# Designing a nanobody against a Clostridium ASCH domain-containing protein

Charged and polar side chains are already well satisfied by water, so a binder must offer them good partners to repay the cost of covering them. That is the problem posed by this site on an ASCH domain-containing protein from Clostridium, where basic, acidic and polar residues mingle with scattered hydrophobic ones. The binder is a nanobody (VHH) of 125 residues. All structures and changes in binding described here come from computation, and none has been checked by experiment.

Target sequence: MVHTMRLQEKYFDLIRLNRKIIEVRLNDTKRKSLSINDIIIFFKMSNHSESIKVSVDKITKFSSFKCLLSQIDIKDLGISKKDKNVFLQELSSIYSSADEKQLGVLGIKFHILD

Starting nanobody: QVQLVESGGGLVQAGGSLRLSCAASGRTSSIFAVGWFRQAPGKEREFVAAIYLRSGLTYYADSVKGRFTISRDNAKNTVYLQMNSLKPEDTAVYYCAAGRRGSGDSGDEDDYQYWGQGTQVTVSS

Here is the predicted structure of the unmutated complex.
């Protein structure tokens, strides 16, 4: 199955450089359809001129973004330890705490196809 | 049910400015994000800008970054798109759209459940 996902430019660039190998999303209806070996085509939020094709290696469910960050290697997200709280604040600007509690969150591990 | 009505479109000379408004009515408390999309004749509809109403977080397409500003007035249930330094390439029907949930995919039309009828913007050279 093929999925499309949009990323902020900074995270798109980190995937292209193979420095980010885990994406984090709310476990909403759209993400519940993801399976291991599915293909994700990433685009920048700002334009569709570039894409990165990846294959899903692992999908892990967590009760919260904070729980996720305590259990995965933060470098695999493409961020440094010093930016952990800034990253959590960014996620809270995108996702409501009510949805986080109700749906949970996913860590999606992948590798670049090419 | 949410209804969205765009206004503020029109004809403007290149280099000019327009401000679009998107007024929401109905169950407006269910709206988490508002986006602007545009469609030129014979082209696919494309993302322009989005704002998350609670946090004020904004995103812009590269083609409009630095020229367009999205903003909100939550008391009036209205989102604005200030368009400066307009170019003929900005000519399109502009749609506002509202989504009920943050997704990380703000530029994806599938994340917006409610759509306005659109307002024409024409930029003459």
């Amino acid at each position: 199955m093929v999925h499309t996902m949009r990323l902020q430019e900074k995270y798109f660039d980190l995937i292209r450089l193979n420095r980010k190998i885990i994406e984090v999303r709310l476990n909403d209806t759209k993400r519940k359809s993801l399976s291991i070996n599915d293909i994700i085509i990433f685009f920048k939020m700002s334009n569709h001129s570039e894409s990165i094709k990846v294959s899903v290696d692992k999908i892990t469910k967590f009760s919260s973004f904070k729980c996720l960050l305590s259990q995965i290697d933060i470098k695999d997200l493409g961020i440094s330890k010093k930016d952990k709280n800034v990253f959590l604040q960014e996620l809270s600007s995108i996702y409501s705490s009510a949805d986080e509690k109700q749906l949970g969150v996913l860590g999606i591990k992948f590798h670049i196809l090419d | 049910q949410v209804q969205l009505v765009e206004s503020g479109g029109g004809l403007v000379q290149a280099g000019g400015s327009l401000r679009l408004s998107c007024a929401a009515s109905g169950r407006t408390s269910s709206i988490f994000a508002v986006g602007w999309f545009r469609q030129a004749p014979g082209k696919e509809r494309e993302f322009v800008a989005a704002i998350y109403l609670r946090s004020g977080l904004t995103y812009y397409a590269d083609s409009v970054k630095g020229r367009f500003t999205i903003s909100r007035d939550n008391a009036k249930n209205t989102v604005y798109l200030q368009m400066n330094s307009l170019k003929p390439e900005d000519t399109a029907v502009y749609y506002c759209a509202a989504g009920r949930r943050g997704s990380g995919d703000s530029g994806d039309e599938d994340d917006y459940q409610y759509w306005g009828q659109g307002t024409q913007v024409t930029v003459s050279s």

Residues are numbered sequentially along each chain, with no antibody numbering scheme. Substitutions are always in the binder, and CDR1, CDR2 and CDR3 are its binding loops. Each mutant is built on and compared with the baseline, the best design up to that point.

## 1. Y59I

What happens when Y59 in CDR2 becomes isoleucine?

Prediction: The mutant ranks lower. The tyrosine rests against target Q8 and M45, whereas isoleucine reaches only M45, and binder L57 also loses its contact with target S93. The shorter, branched side chain probably cannot cover the same surface as the ring.

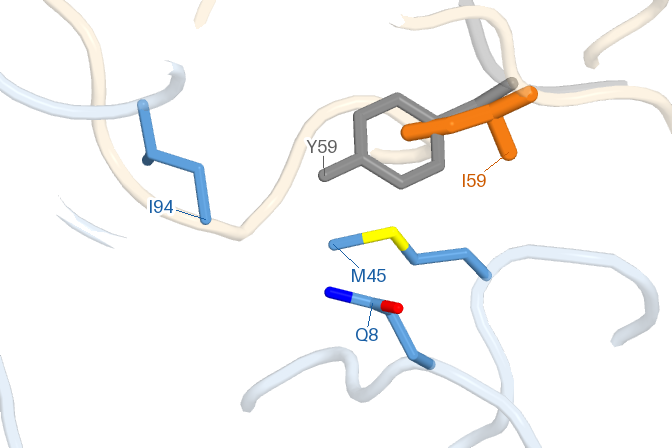
Y59I near target Q8, M45 and I94, with the old side chain in gray, the new one in orange and target residues in blue. Dashes in these pictures mark polar contacts in a single prediction; only those that persist from model to model count as bonds in the text.

## 2. A33S

What does adding a hydroxyl to A33 in CDR1 do?

Prediction: A33S is predicted to be harmless, ranking about level with the baseline. Neither alanine nor serine makes lasting contact with the target, which fits the lack of effect. The baseline keeps its alanine.

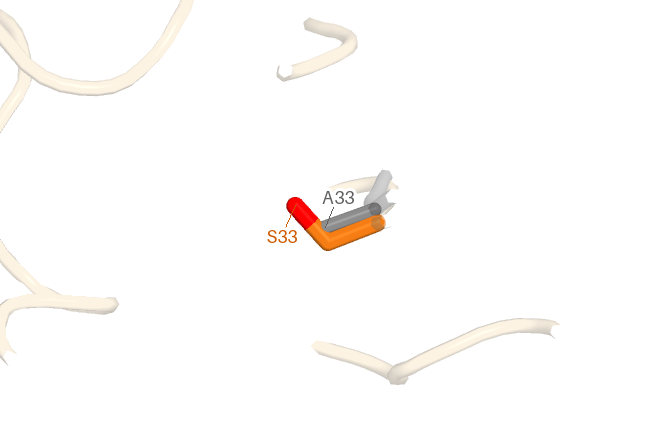
A33S, with no target residue close enough to be drawn.

## 3. D108Y

How does tyrosine compare with aspartate at CDR3 position 108?

Prediction: Predicted affinity falls. D108 forms a salt bridge with target K30. Tyrosine gives that up to lie against target T4, M5 and R6, and the contact between binder L57 and target S93 disappears. Beside these basic residues, a negative charge seems to be worth more than added surface.

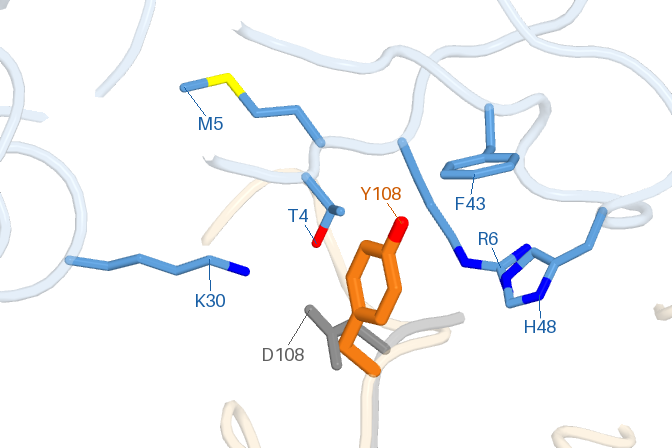
D108Y with target T4, M5, R6 and K30 among the residues shown.

## 4. S106A

What follows from removing the hydroxyl of S106 in CDR3?

Prediction: The mutant ranks higher and becomes the baseline. Serine and alanine both only graze target M45, and the backbone of binder S103 loses a hydrogen bond to target R31, so the contacts do not explain the gain. A methyl group may simply be a better neighbour for methionine than a hydroxyl is.

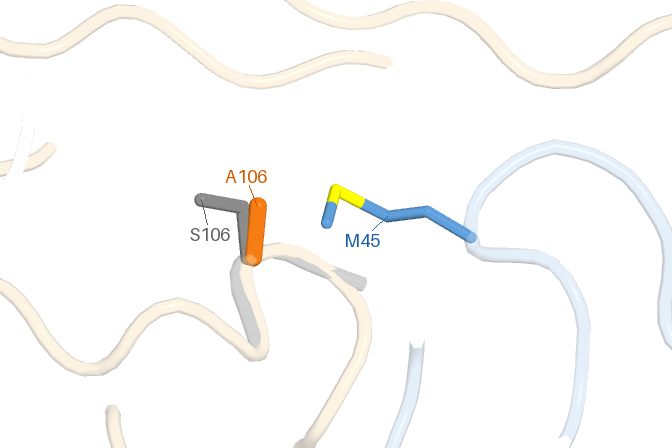
S106A beside target M45.

## 5. R101L

What is the effect of leucine in place of R101 in CDR3?

Prediction: The substitution is predicted to be harmful. Arginine lies along target L26, D99 and L103 and forms a salt bridge with D99, while leucine merely brushes D99. The backbone hydrogen bond to target Y95 also moves from binder S103 to G104. Despite the target leucines nearby, the position appears to need arginine's reach and charge.

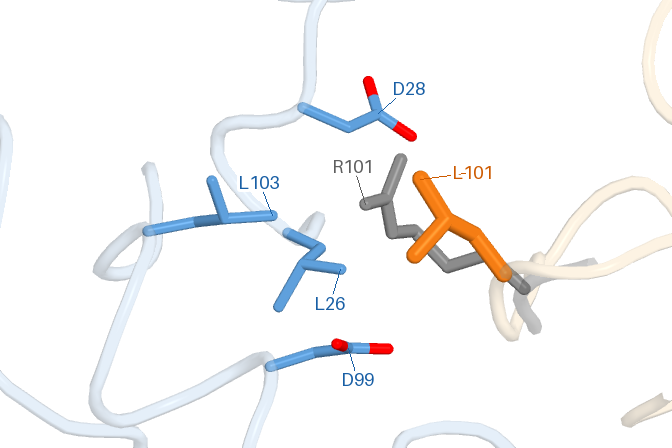
R101L with target L26, D28, D99 and L103.

## 6. L57Y

How does the design respond when L57 in CDR2 becomes tyrosine?

Prediction: It ranks lower. Tyrosine retains leucine's contact with target S93 and also touches and hydrogen-bonds to target E90. These contacts do not account for the decline, although a bond to a glutamate may gain little over the bonds both groups make with water.

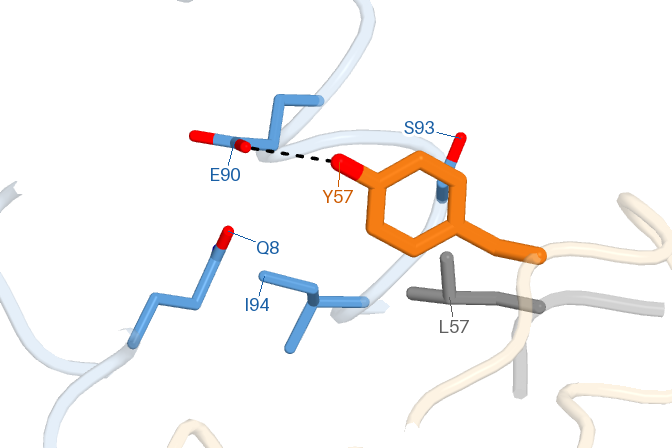
L57Y with target Q8, E90, S93 and I94.

## 7. G107I

What happens when G107 in CDR3 is replaced by isoleucine?

Prediction: Predicted affinity falls. Glycine makes only slight contact with target R6, whereas isoleucine presses against R6, L7 and M45, and the nanobody shifts on the target.

New hydrogen bonds join binder E44, R54 and Y59 to target H48, S92 and E90, respectively. However, binder F32 leaves target I94 and S96, and binder D62 loses its backbone hydrogen bond with target S46. The bulk seems to fit only by disturbing the rest of the interface.

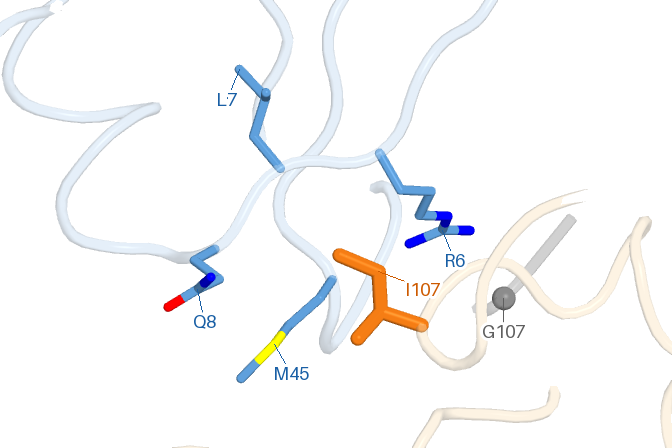
G107I with target R6, L7, Q8 and M45.

## 8. G104A

What does adding a methyl group to G104 in CDR3 do?

Prediction: The mutant ranks below the baseline. Glycine sits lightly among target R6, R25, M45, I94 and Y95. Alanine leans on R25 and binder D105 gains contact with R6, but the backbone hydrogen bond from binder S103 to Y95 is lost. The loop may depend on a backbone shape that glycine adopts most easily.

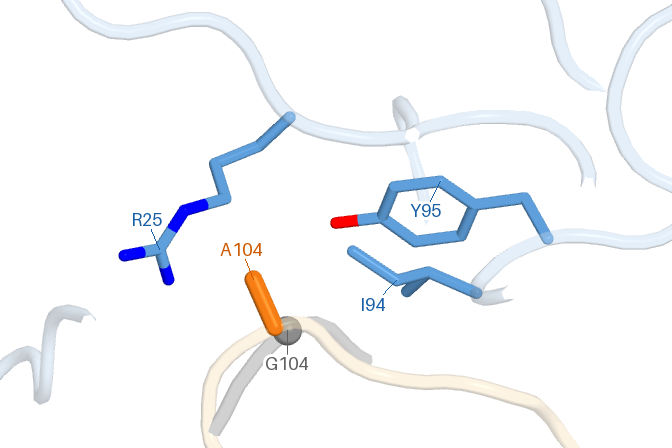
G104A with target R25, I94 and Y95.

## 9. S103H

How does histidine fare in place of S103 in CDR3?

Prediction: S103H is predicted to be harmful. The serine's backbone hydrogen-bonds to target Y95, while histidine lacks that bond and only skims target D28, I94 and Y95. The larger ring probably unsettles the loop without finding a firm contact of its own.

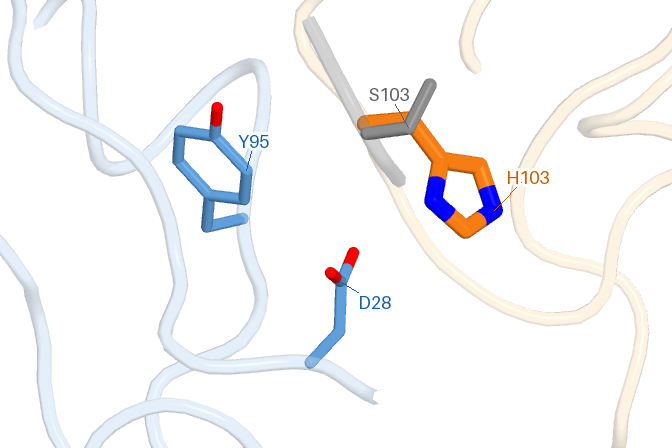
S103H with target D28 and Y95.

## 10. Y52F and D111E

What results from combining Y52F in CDR2 with D111E in CDR3?

Prediction: Predicted affinity rises, and both substitutions enter the baseline. Phenylalanine keeps tyrosine's contact with target I94. Glutamate keeps the salt bridge with target K30, though it comes near the like charge of target D28. Binder F32 loses contact with I94, and the backbone hydrogen bond to target Y95 passes from binder S103 to G104.

The contacts offer no clear reason for the gain, and neither substitution can be credited alone. Each preserves the basic chemistry of its position: a ring beside isoleucine, an acid beside lysine.

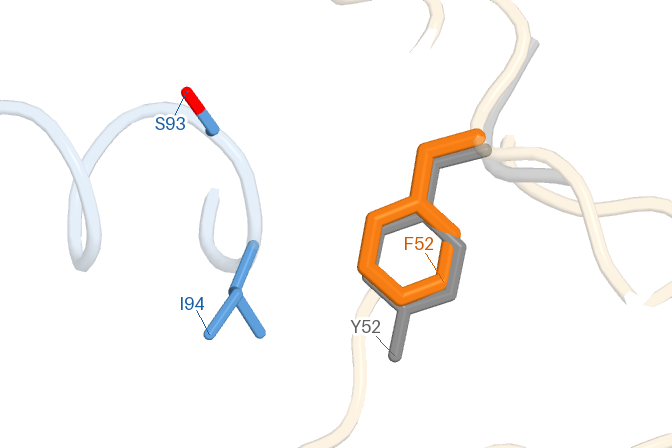
Y52F with target S93 and I94.

## 11. G107Y

What happens when G107 in CDR3 becomes tyrosine?

Prediction: The mutant ranks far lower. Glycine lies just within reach of target R6 and M45, but with tyrosine the complex cannot be modelled reliably, so no new contacts can be described. Together with G107I, this suggests there is little room for a bulky side chain here.

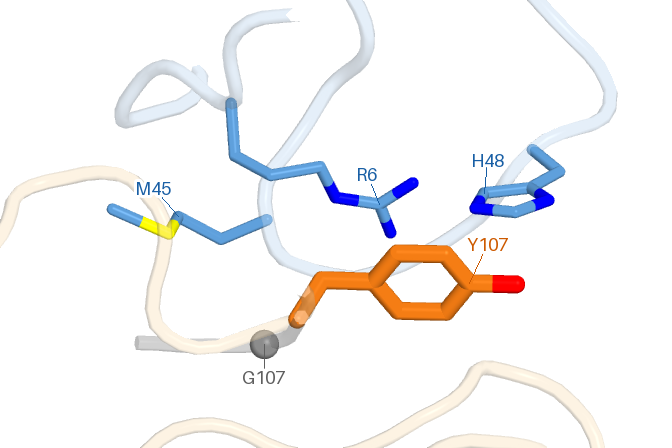
G107Y with target R6, M45 and H48.

## 12. R101L

How does R101L behave in a baseline that now carries S106A, Y52F and D111E?

Prediction: It again ranks lower. Arginine's contact with target L26 and its salt bridge with target D99 give way to glancing contacts with D28 and D99. Binder A106, which rests on target M45 in this baseline, loses that contact, and binder D108 loses a salt bridge with target R6. The same result in two backgrounds strengthens the case for a long, basic side chain.

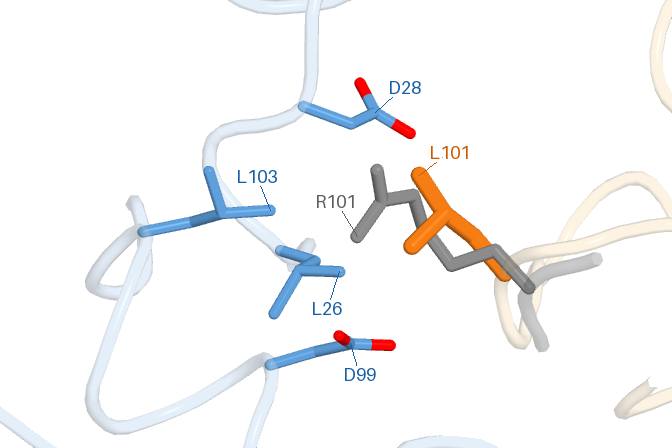
R101L with target L26, D28, D99 and L103.

## 13. F52L and S55L

What is the effect of placing leucine at both F52 and S55 in CDR2?

Prediction: Predicted affinity falls steeply. L52 still touches target I94 and L55 still touches target S93, but leucine cannot make serine's hydrogen bond to the S93 backbone. Binder R54 gains a hydrogen bond to the backbone of target S92, while binder D108 loses its salt bridge with target R6. The missing hydroxyl, the missing ring or both could be responsible.

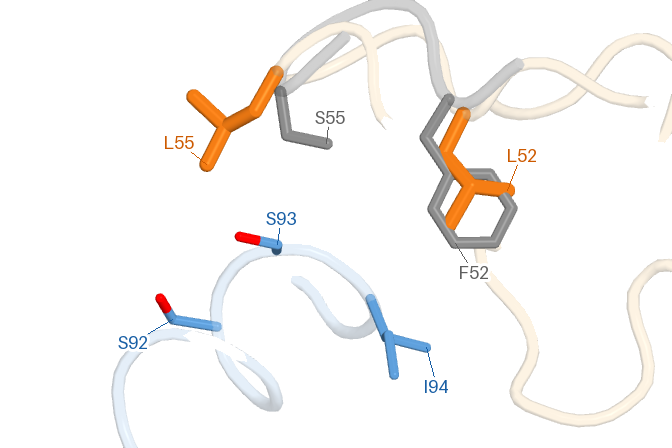
F52L and S55L with target S92, S93 and I94.

## 14. D105E and E111Q

How does the design fare with both D105E and E111Q in CDR3?

Prediction: The pair is predicted to be very harmful. Like the aspartate, E105 hydrogen-bonds to the backbone of target R6 and forms salt bridges with target R25, K30 and R31. It also lies against target M5, R6 and R25. Neutral Q111 loses the K30 salt bridge and only brushes target D28, K30 and R31.

Elsewhere, binder D110 pairs with K30 and binder F32 returns to target I94, but binder A106 leaves target M45 and binder D108 parts from R6. The longer acid may displace the loop, or the lost charge may matter. This mutant cannot separate the two.

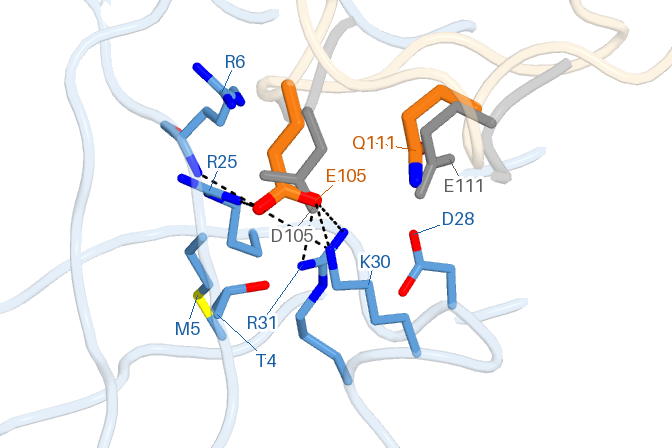
D105E and E111Q with target M5, R6, R25, D28, K30 and R31 among the residues shown.

## 15. A106G

What follows from removing the methyl group of A106 in CDR3?

Prediction: The mutant ranks far below the baseline. Alanine rests on target M45, whereas the glycine version yields no dependable model of the complex. Glycine may both remove a useful nonpolar contact and leave the loop too flexible. Of the residues tried here, alanine does better than either serine or glycine.

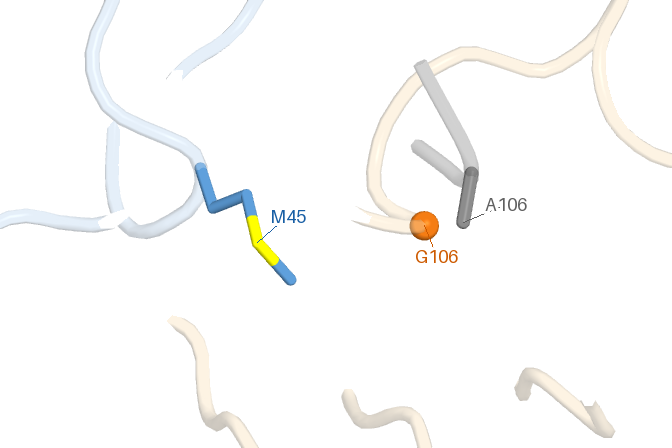
A106G beside target M45.

## 16. F32N

What happens when F32 in CDR1 becomes asparagine?

Prediction: F32N is predicted to be helpful and joins the baseline. Phenylalanine touches target S96, while asparagine has no lasting contact with the target. Binder R54 now lies against S96 and hydrogen-bonds to the backbones of target S92 and Y95, although binder R101 loses contact with target L26. The benefit is probably indirect: removing the ring may let R54 settle against this stretch of backbone.

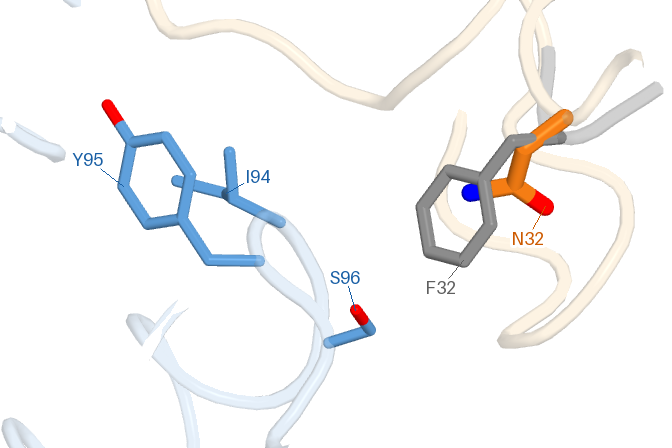
F32N with target I94, Y95 and S96.

## 17. G104I and D110Y

What results from combining G104I and D110Y in CDR3?

Prediction: Predicted affinity falls sharply. Isoleucine turns glycine's light contacts with target R25, M45 and I94 into firm ones. Tyrosine gives up the salt bridge between D110 and target K30 and finds no stable partner. Binder E111 also parts from K30 and moves away from target D28, and binder A106 leaves target M45. Crowding at 104 and the lost charge at 110 are both plausible causes.

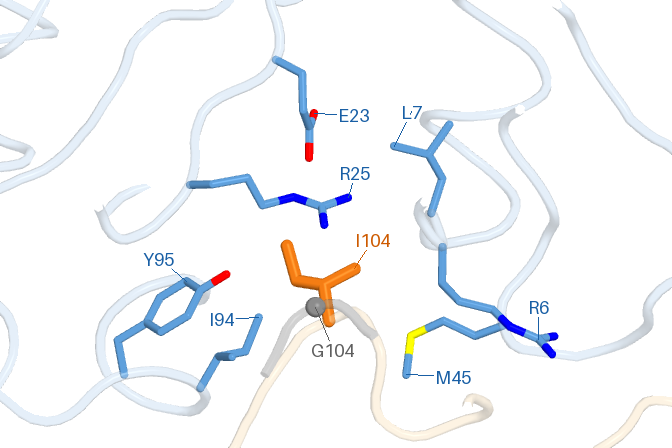
G104I with target R25, M45 and I94 among the residues shown.

## 18. Y59F and G104Y

How does the design respond to Y59F in CDR2 together with G104Y in CDR3?

Prediction: The mutant ranks lower. F59 keeps the contact with target M45 but not with target Q8. Y104 replaces glycine's light contacts with packing against target Q8, R25, L91, I94 and Y95. Binder L57 gains contact with I94, binder A106 leaves M45, and binder E111 moves away from target D28.

Neither substitution can be blamed alone, but the result agrees with Y59I and G104A, each of which ranks lower by itself.

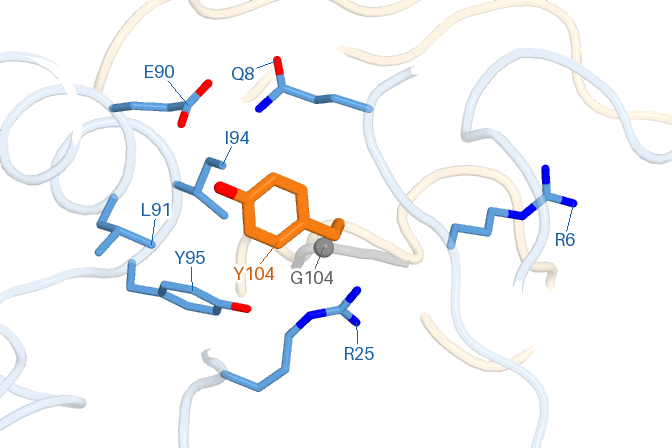
G104Y with target Q8, R25, L91, I94 and Y95 among the residues shown.

## The resulting design

The best design is the baseline from mutant 16, carrying F32N, Y52F, S106A and D111E. It ranks far higher than the starting nanobody, and its interface is predicted with confidence.

Final nanobody: QVQLVESGGGLVQAGGSLRLSCAASGRTSSINAVGWFRQAPGKEREFVAAIFLRSGLTYYADSVKGRFTISRDNAKNTVYLQMNSLKPEDTAVYYCAAGRRGSGDAGDEDEYQYWGQGTQVTVSS

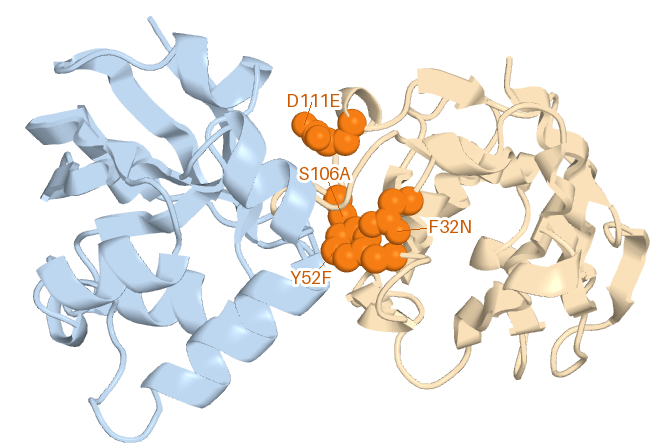
The whole final complex, with the target in pale blue, the binder in pale orange and the side chains that differ from the start as orange spheres.

## What this target wants from a binder

The predictions favor an acidic CDR3 facing the target's basic patch. Binder D105 pairs with target R25, K30 and R31, D108 with R6 and K30, and D110 and E111 with K30. Binder R101 supplies the opposite charge for target D99. Within the loop, small residues are preferred: serine at 103, glycine at 104 and 107, and alanine at 106 against target M45.

In CDR2, the favored design places an aromatic ring at 52 against target I94, serine at 55 and leucine at 57 against target S93, and tyrosine at 59 across target Q8 and M45. Binder R54 bonds to the backbones of target S92 and Y95, apparently helped by asparagine in place of the ring at 32. Framework D62 hydrogen-bonds to target S46 and N47, though neither it nor R54 is tested by substitution.

The predictions argue against enlarging the CDR3 glycines, stripping position 106 to glycine, or trading charged residues for neutral ones, with the evidence on charge clearest at 101 and 108. On this surface, extra contact from a larger side chain repeatedly fails to raise predicted affinity.